# Minibinder variants against a bacterial thioredoxin domain-containing protein

The target is a bacterial thioredoxin domain-containing protein, or one domain of it: MLRQIILVLVCCAAPLQAAQLTRDYQFQSLRDQKLTHLSHLEGQPTAIMFFEPECPWCIKQSVVLKKLQQDCGQPIHPVALGVNGDNLALKRALFRLNFPFEAYRAPPELLKEMGGIPATPILLLLNAKGELVKGYRGFTSEDELKAQLCPAV

The starting binder is: QPETPAQAARREETRKQGLSSPYDNLTDEEWLERFRRRAAESAASGDNRRALAIRRIVELLAQQ

All structures and binding effects here are computed from models of the interface, not measured.

## Contacts around the target's K112 to P118 stretch

Design 1. Binder R38, in helix 2, hydrogen-bonds to the backbone of target K112 and lies against E113, M114 and G115. What does R38E do?

Prediction: Binding is weaker than for the starting binder, which remains the reference, the best design so far. The model cannot place the variant reliably. A likely cause is that glutamate cannot donate the hydrogen bond and puts a negative charge beside target E113.

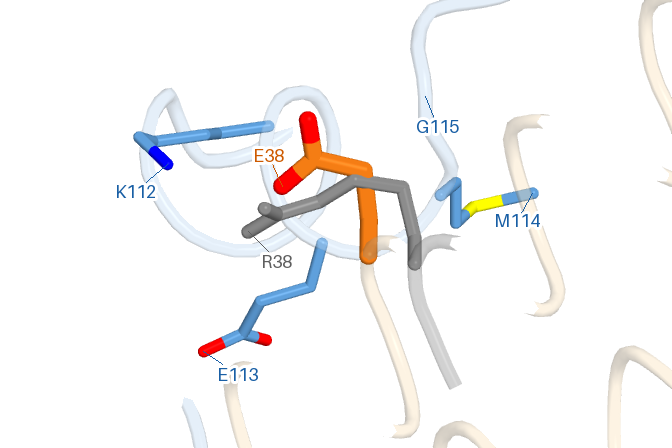
R38E is shown beside target K112 to G115, with the old side chain gray, the new one orange and the target's residues blue. Each close-up shows one of several predicted models, with close polar atoms joined by dashes; the text counts only contacts that most of the models share.

Design 2. Binder loop residue S21 hydrogen-bonds to the backbone of target P118 and touches A119. In helix 3, binder I57 rests on target M114, L124 and L132. How does S21K/I57F fare?

Prediction: The calculation disfavors the pair, and no dependable binding arrangement emerges. Either larger side chain might crowd its site, but their effects cannot be separated.

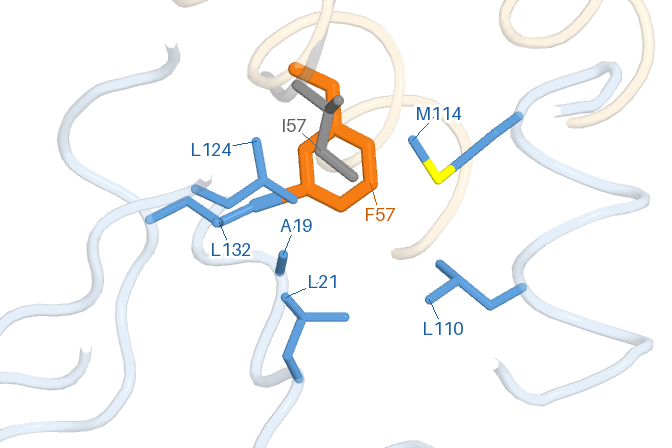
I57F is shown among target residues including M114, L124 and L132.

Design 3. Binder S42, in helix 2, has no consistent contact with the target. Does S42L matter?

Prediction: The modelled interaction gets much stronger, and this design becomes the reference. L42 lies against target E113, probably covering the carbon portion of that side chain, which serine reaches poorly. Binder W31 also gains hydrogen bonds to the backbone of target M114 and G116, so some of the benefit may be indirect.

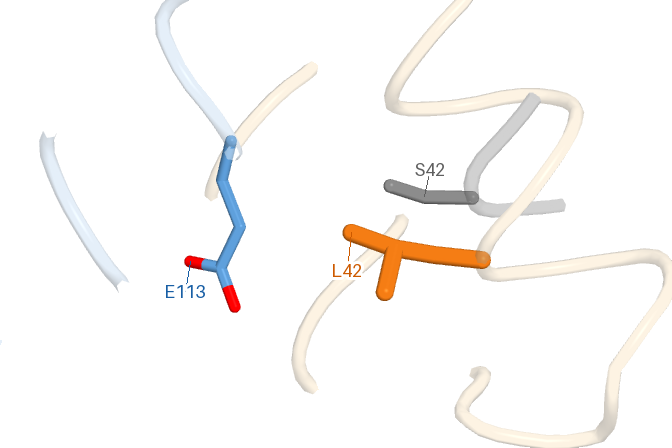
S42L is shown next to target E113.

## The binder's loop and helix 3

Design 4. In the reference, binder S21 only grazes target N84, while binder L60, in helix 3, sits against target L132, V133 and K134. What follows from S21N/L60A?

Prediction: Binding is stronger, and both edits enter the reference. The binder shifts, and N21 hydrogen-bonds to target E52 and N84 and to the backbone of I117 and P118. A60 keeps only faint contacts. The asparagine amide, both a donor and an acceptor, plausibly suits this polar site, although a smaller residue at 60 may also help the binder settle.

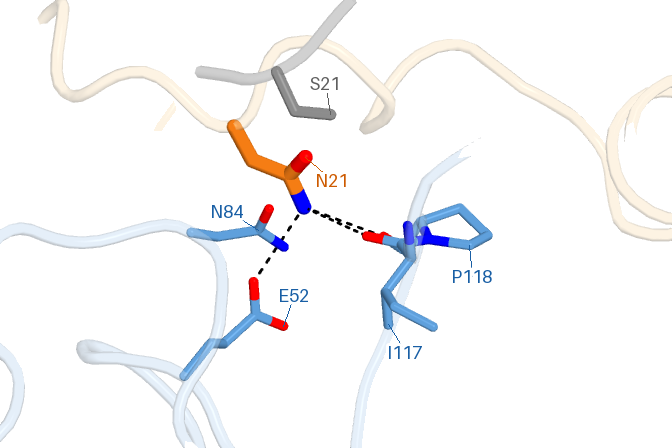
S21N is shown with target E52, N84, I117 and P118.

Design 5. Binder N48, at the start of helix 3, touches target L16. What is the effect of N48L?

Prediction: Binding is about the same, so the reference keeps N48. Leucine meets the same target residue, suggesting that this contact gains little from a more hydrophobic partner.

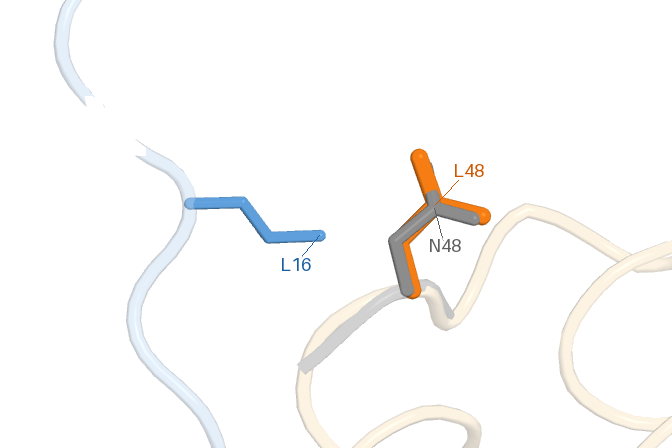
N48L is shown beside target L16.

Design 6. Binder N21 links target E52 and N84 with the backbone of I117 and P118. How does N21H compare?

Prediction: The modelled interaction gets much weaker. The binder moves, and H21 only brushes target E52, P118 and A119. Histidine is also polar, but its bulkier ring probably cannot reproduce the amide's hydrogen-bond geometry.

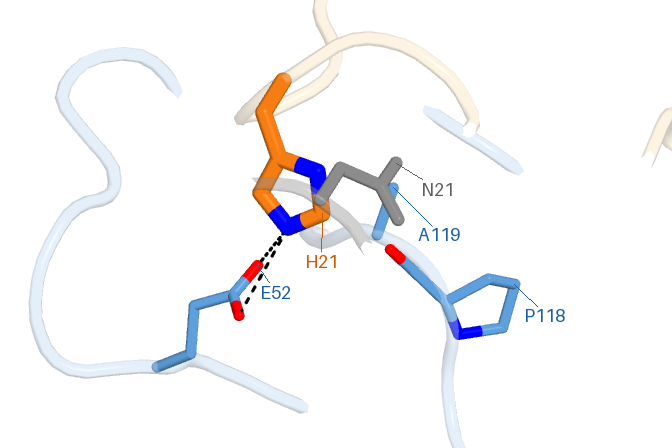
N21H is shown near target E52, P118 and A119, with the old binder superimposed on the new pose.

Design 7. Binder Y23, in the loop, lies along target G116, I117 and P118. What happens with Y23L?

Prediction: The edit is disfavored by the calculation. L23 touches the same residues, but binder N21 loses its hydrogen bonds to target E52 and N84, and binder R34 loses its bond to the backbone of target G115. Leucine may seat the loop differently, though these losses alone need not explain the result.

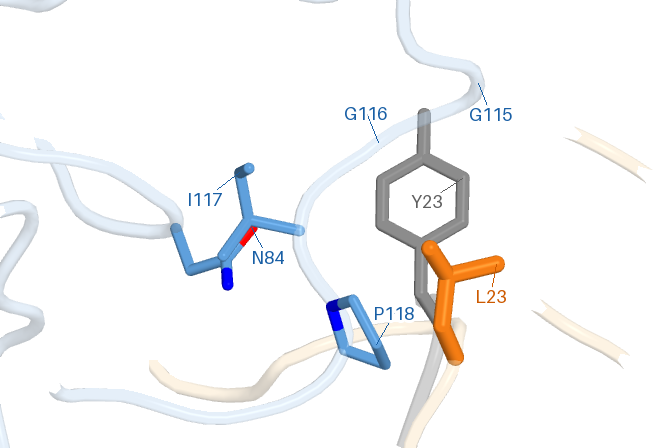
Y23L is shown with target N84 and G115 to P118.

## Helices 2 and 3 and the neighboring loop

Design 8. Binder F35, in helix 2, contacts target M114, and binder A53, in helix 3, contacts target A19. What does F35M/A53L do?

Prediction: The pair is expected to improve binding, and both edits are carried forward. M35 still meets target M114, while L53 reaches beyond target A19 to L21 and Y25. Leucine may fill hydrophobic space that alanine leaves open, and flexible methionine may ease the fit, but neither edit is tested alone.

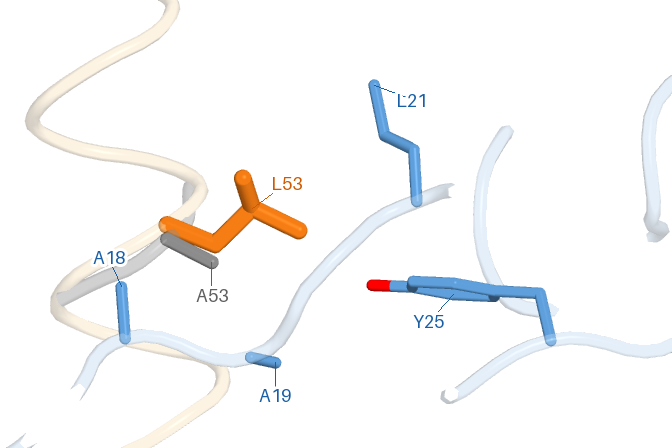
A53L is shown with target A18, A19, L21 and Y25.

Design 9. Binder loop residue S20 lightly touches target N84, and binder Y23 covers target G116 to P118. How does S20A/Y23E fare?

Prediction: Binding is essentially unchanged, and the reference stands. Neither new residue holds a steady contact, and binder N21 loses its bonds to target E52 and N84. New contacts from binder W31 to target I117 and from binder R34 to target G115 may compensate. The contacts do not clearly explain why this pair is tolerated when Y23L is not.

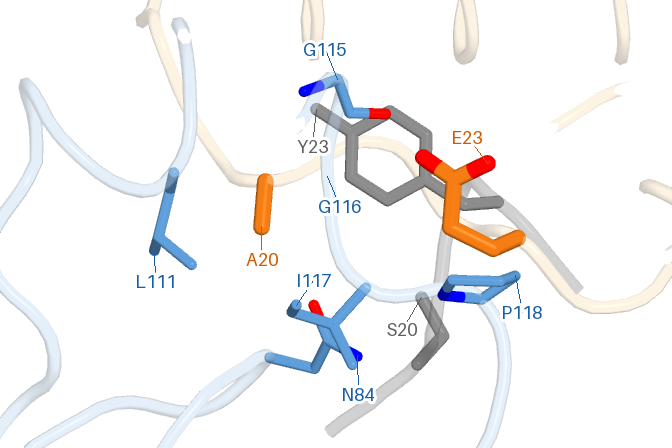
S20A/Y23E is shown with target N84, L111 and G115 to P118.

Design 10. Binder D28, in helix 2, forms a salt bridge with target R137. What comes of D28Q?

Prediction: The calculation has no clear preference, so D28 stays. Glutamine lies against target R137 and hydrogen-bonds to it, which suggests that a neutral polar partner can replace the charged one.

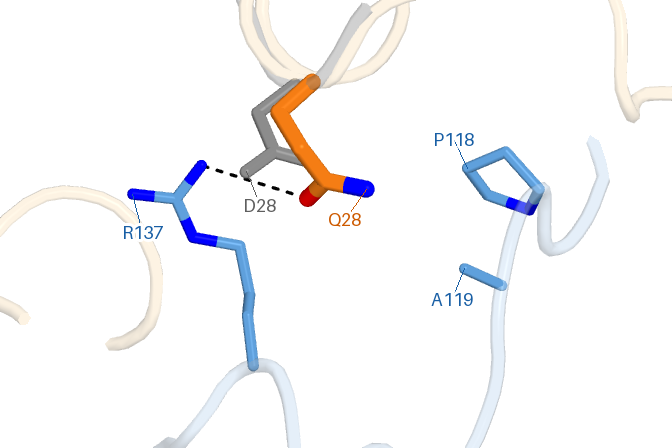
D28Q is shown with target P118, A119 and R137.

Design 11. Binder R50, in helix 3, forms salt bridges with target E109 and E113, hydrogen-bonds to the backbone of D24 and touches Y25. What does R50Y change?

Prediction: The modelled interaction is about as strong as before, and the edit is not kept. Y50 rests against target A19, D24 and Y25, so packing by the ring may offset the lost polar contacts.

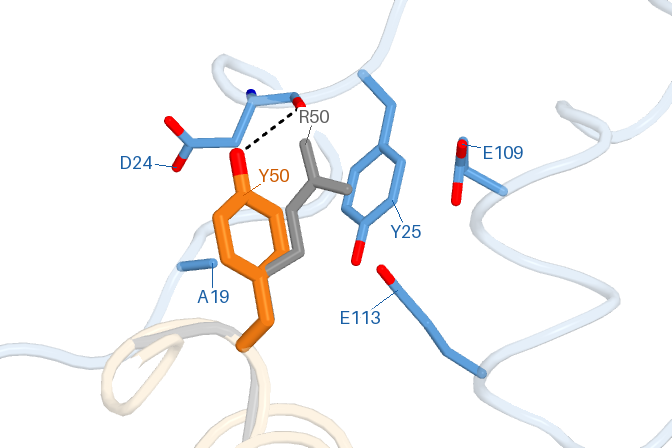
R50Y is shown with target A19, D24, Y25, E109 and E113.

Design 12. Binder S20 skims target N84, and binder L42 leans on target E113. How does S20A/L42I compare?

Prediction: Binding holds level, leaving the reference in place. A20 makes no lasting contact, while I42 still meets target E113. Either branched hydrophobic side chain appears able to cover this spot.

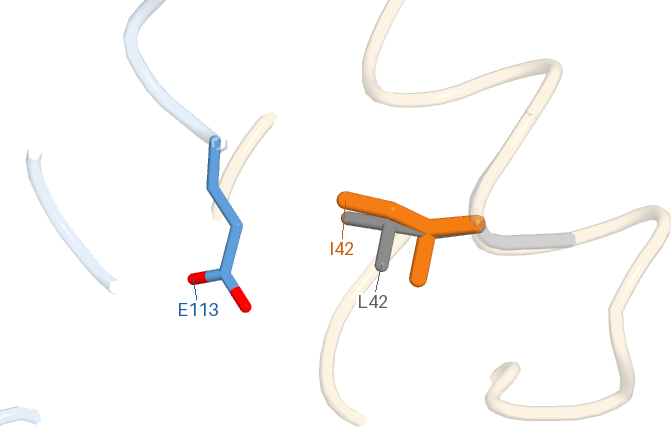
L42I is shown beside target E113.

Design 13. Binder W31, in helix 2, hydrogen-bonds to the backbone of target M114 and G116 and presses against P118, I122 and R137. Binder L52, in helix 3, touches target L16 and A18. What is the effect of W31Q/L52F?

Prediction: These edits are expected to impair binding. The binder shifts, and Q31 touches only target I117 and P118, without the backbone bonds. F52 keeps target A18 but loses L16. Removing the broad tryptophan ring is a plausible cause, though F52 may contribute.

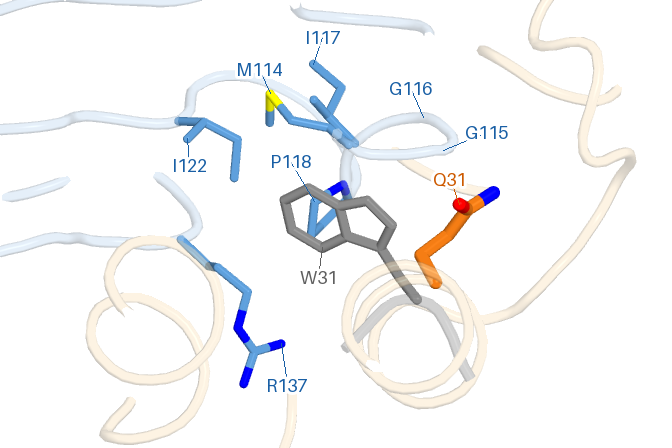
W31Q is shown with target M114 to P118, I122 and R137.

Design 14. Binder M35 meets target M114, and binder L53 spans target A19, L21 and Y25. What happens with M35V/L53V?

Prediction: The calculation strongly disfavors this design. Both valines keep those partners, and V53 even adds target Q20, so the contacts at these positions do not explain the large drop. Short, beta-branched valine may fill the sites less snugly, and it generally suits helices less well than methionine or leucine.

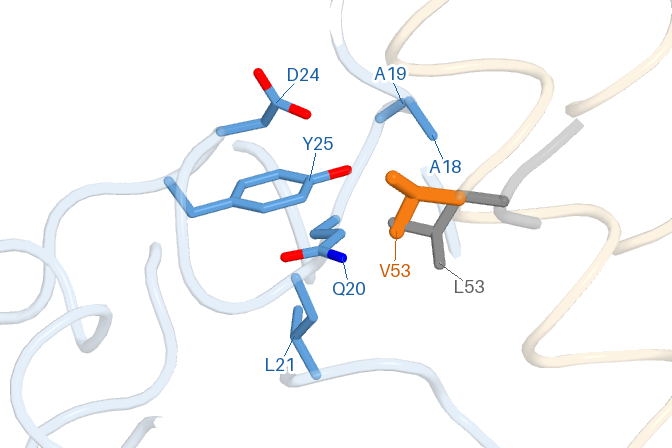
L53V is shown with target A18 to L21, D24 and Y25.

Design 15. Binder N48 touches target L16. The binder's C-terminal Q64 lies against target Y136 and R137 and hydrogen-bonds to the side chain and backbone of R137. Does N48S/Q64A matter?

Prediction: The modelled interaction hardly changes, and neither edit is adopted. S48 still touches target L16, and A64 retains only target Y136. The lost hydrogen bonds may be worth little at a chain end, where residues tend to be mobile and exposed to water.

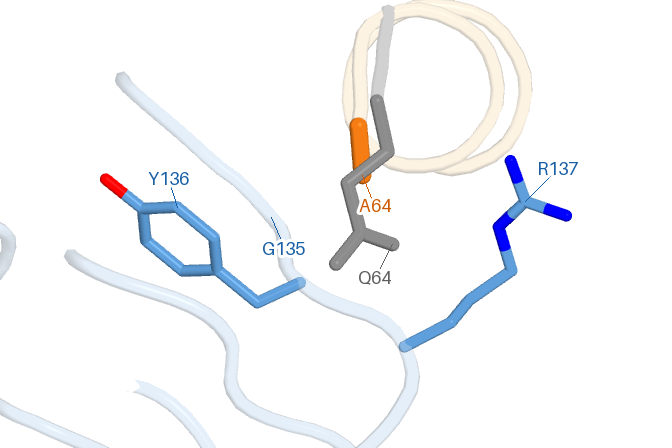
Q64A is shown with target G135, Y136 and R137.

Design 16. Binder W31 bonds to the backbone of target M114 and G116 while contacting P118, I122 and R137. Binder M35 sits against target M114. How does W31F/M35F fare?

Prediction: Binding is weaker. Both phenylalanines keep the packing partners, but F31 has no ring NH to donate a hydrogen bond. The binder shifts, and its N21 loses the bonds to target E52 and N84. The missing donor may be responsible, although the return to F35 could also play a part.

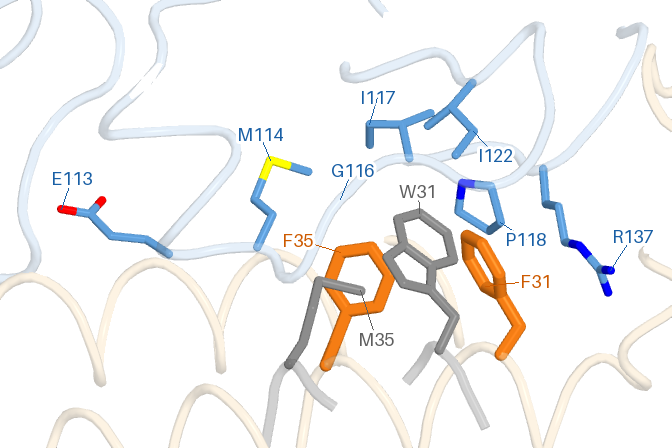
W31F/M35F is shown with target residues including M114, G116, P118, I122 and R137.

## The whole interface

The best design overall is design 8, which carries S21N/F35M/S42L/A53L/L60A and has much stronger predicted binding than the start: QPETPAQAARREETRKQGLSNPYDNLTDEEWLERMRRRAAELAASGDNRRALLIRRIVEALAQQ

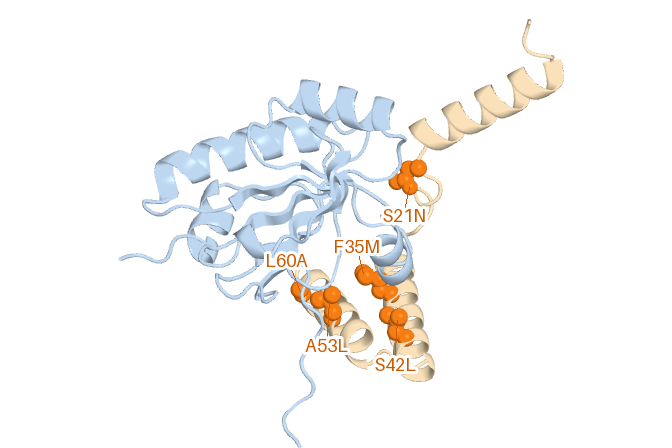
The final complex is shown with the target pale blue, the binder pale orange and the side chains that differ from the start as orange spheres.

The predictions favor a binder that combines well-placed hydrogen bonds with hydrophobic packing from helices 2 and 3. The clearest single-edit evidence supports leucine at binder position 42, against target E113, and asparagine at position 21, between target E52, N84 and the I117 to P118 backbone. Isoleucine also appears acceptable at 42. Arginine is preferred to glutamate at binder position 38, near target K112 and E113.

Paired edits give less direct support to tryptophan at binder position 31, which offers both a broad ring and a donor, to methionine at 35 against target M114, and to leucine at 53 against target A19, L21 and Y25. Alanine suffices at 60 alongside binder N21. Binder positions 20, 28, 48, 50 and 64 tolerate the replacements tried, so not every salt bridge or hydrogen bond needs preserving.

The calculation disfavors a negative charge at binder position 38, histidine at 21 and leucine at 23. It also disfavors valines at 35 and 53 together, the bulkier S21K/I57F pair, and both pairs that replace W31.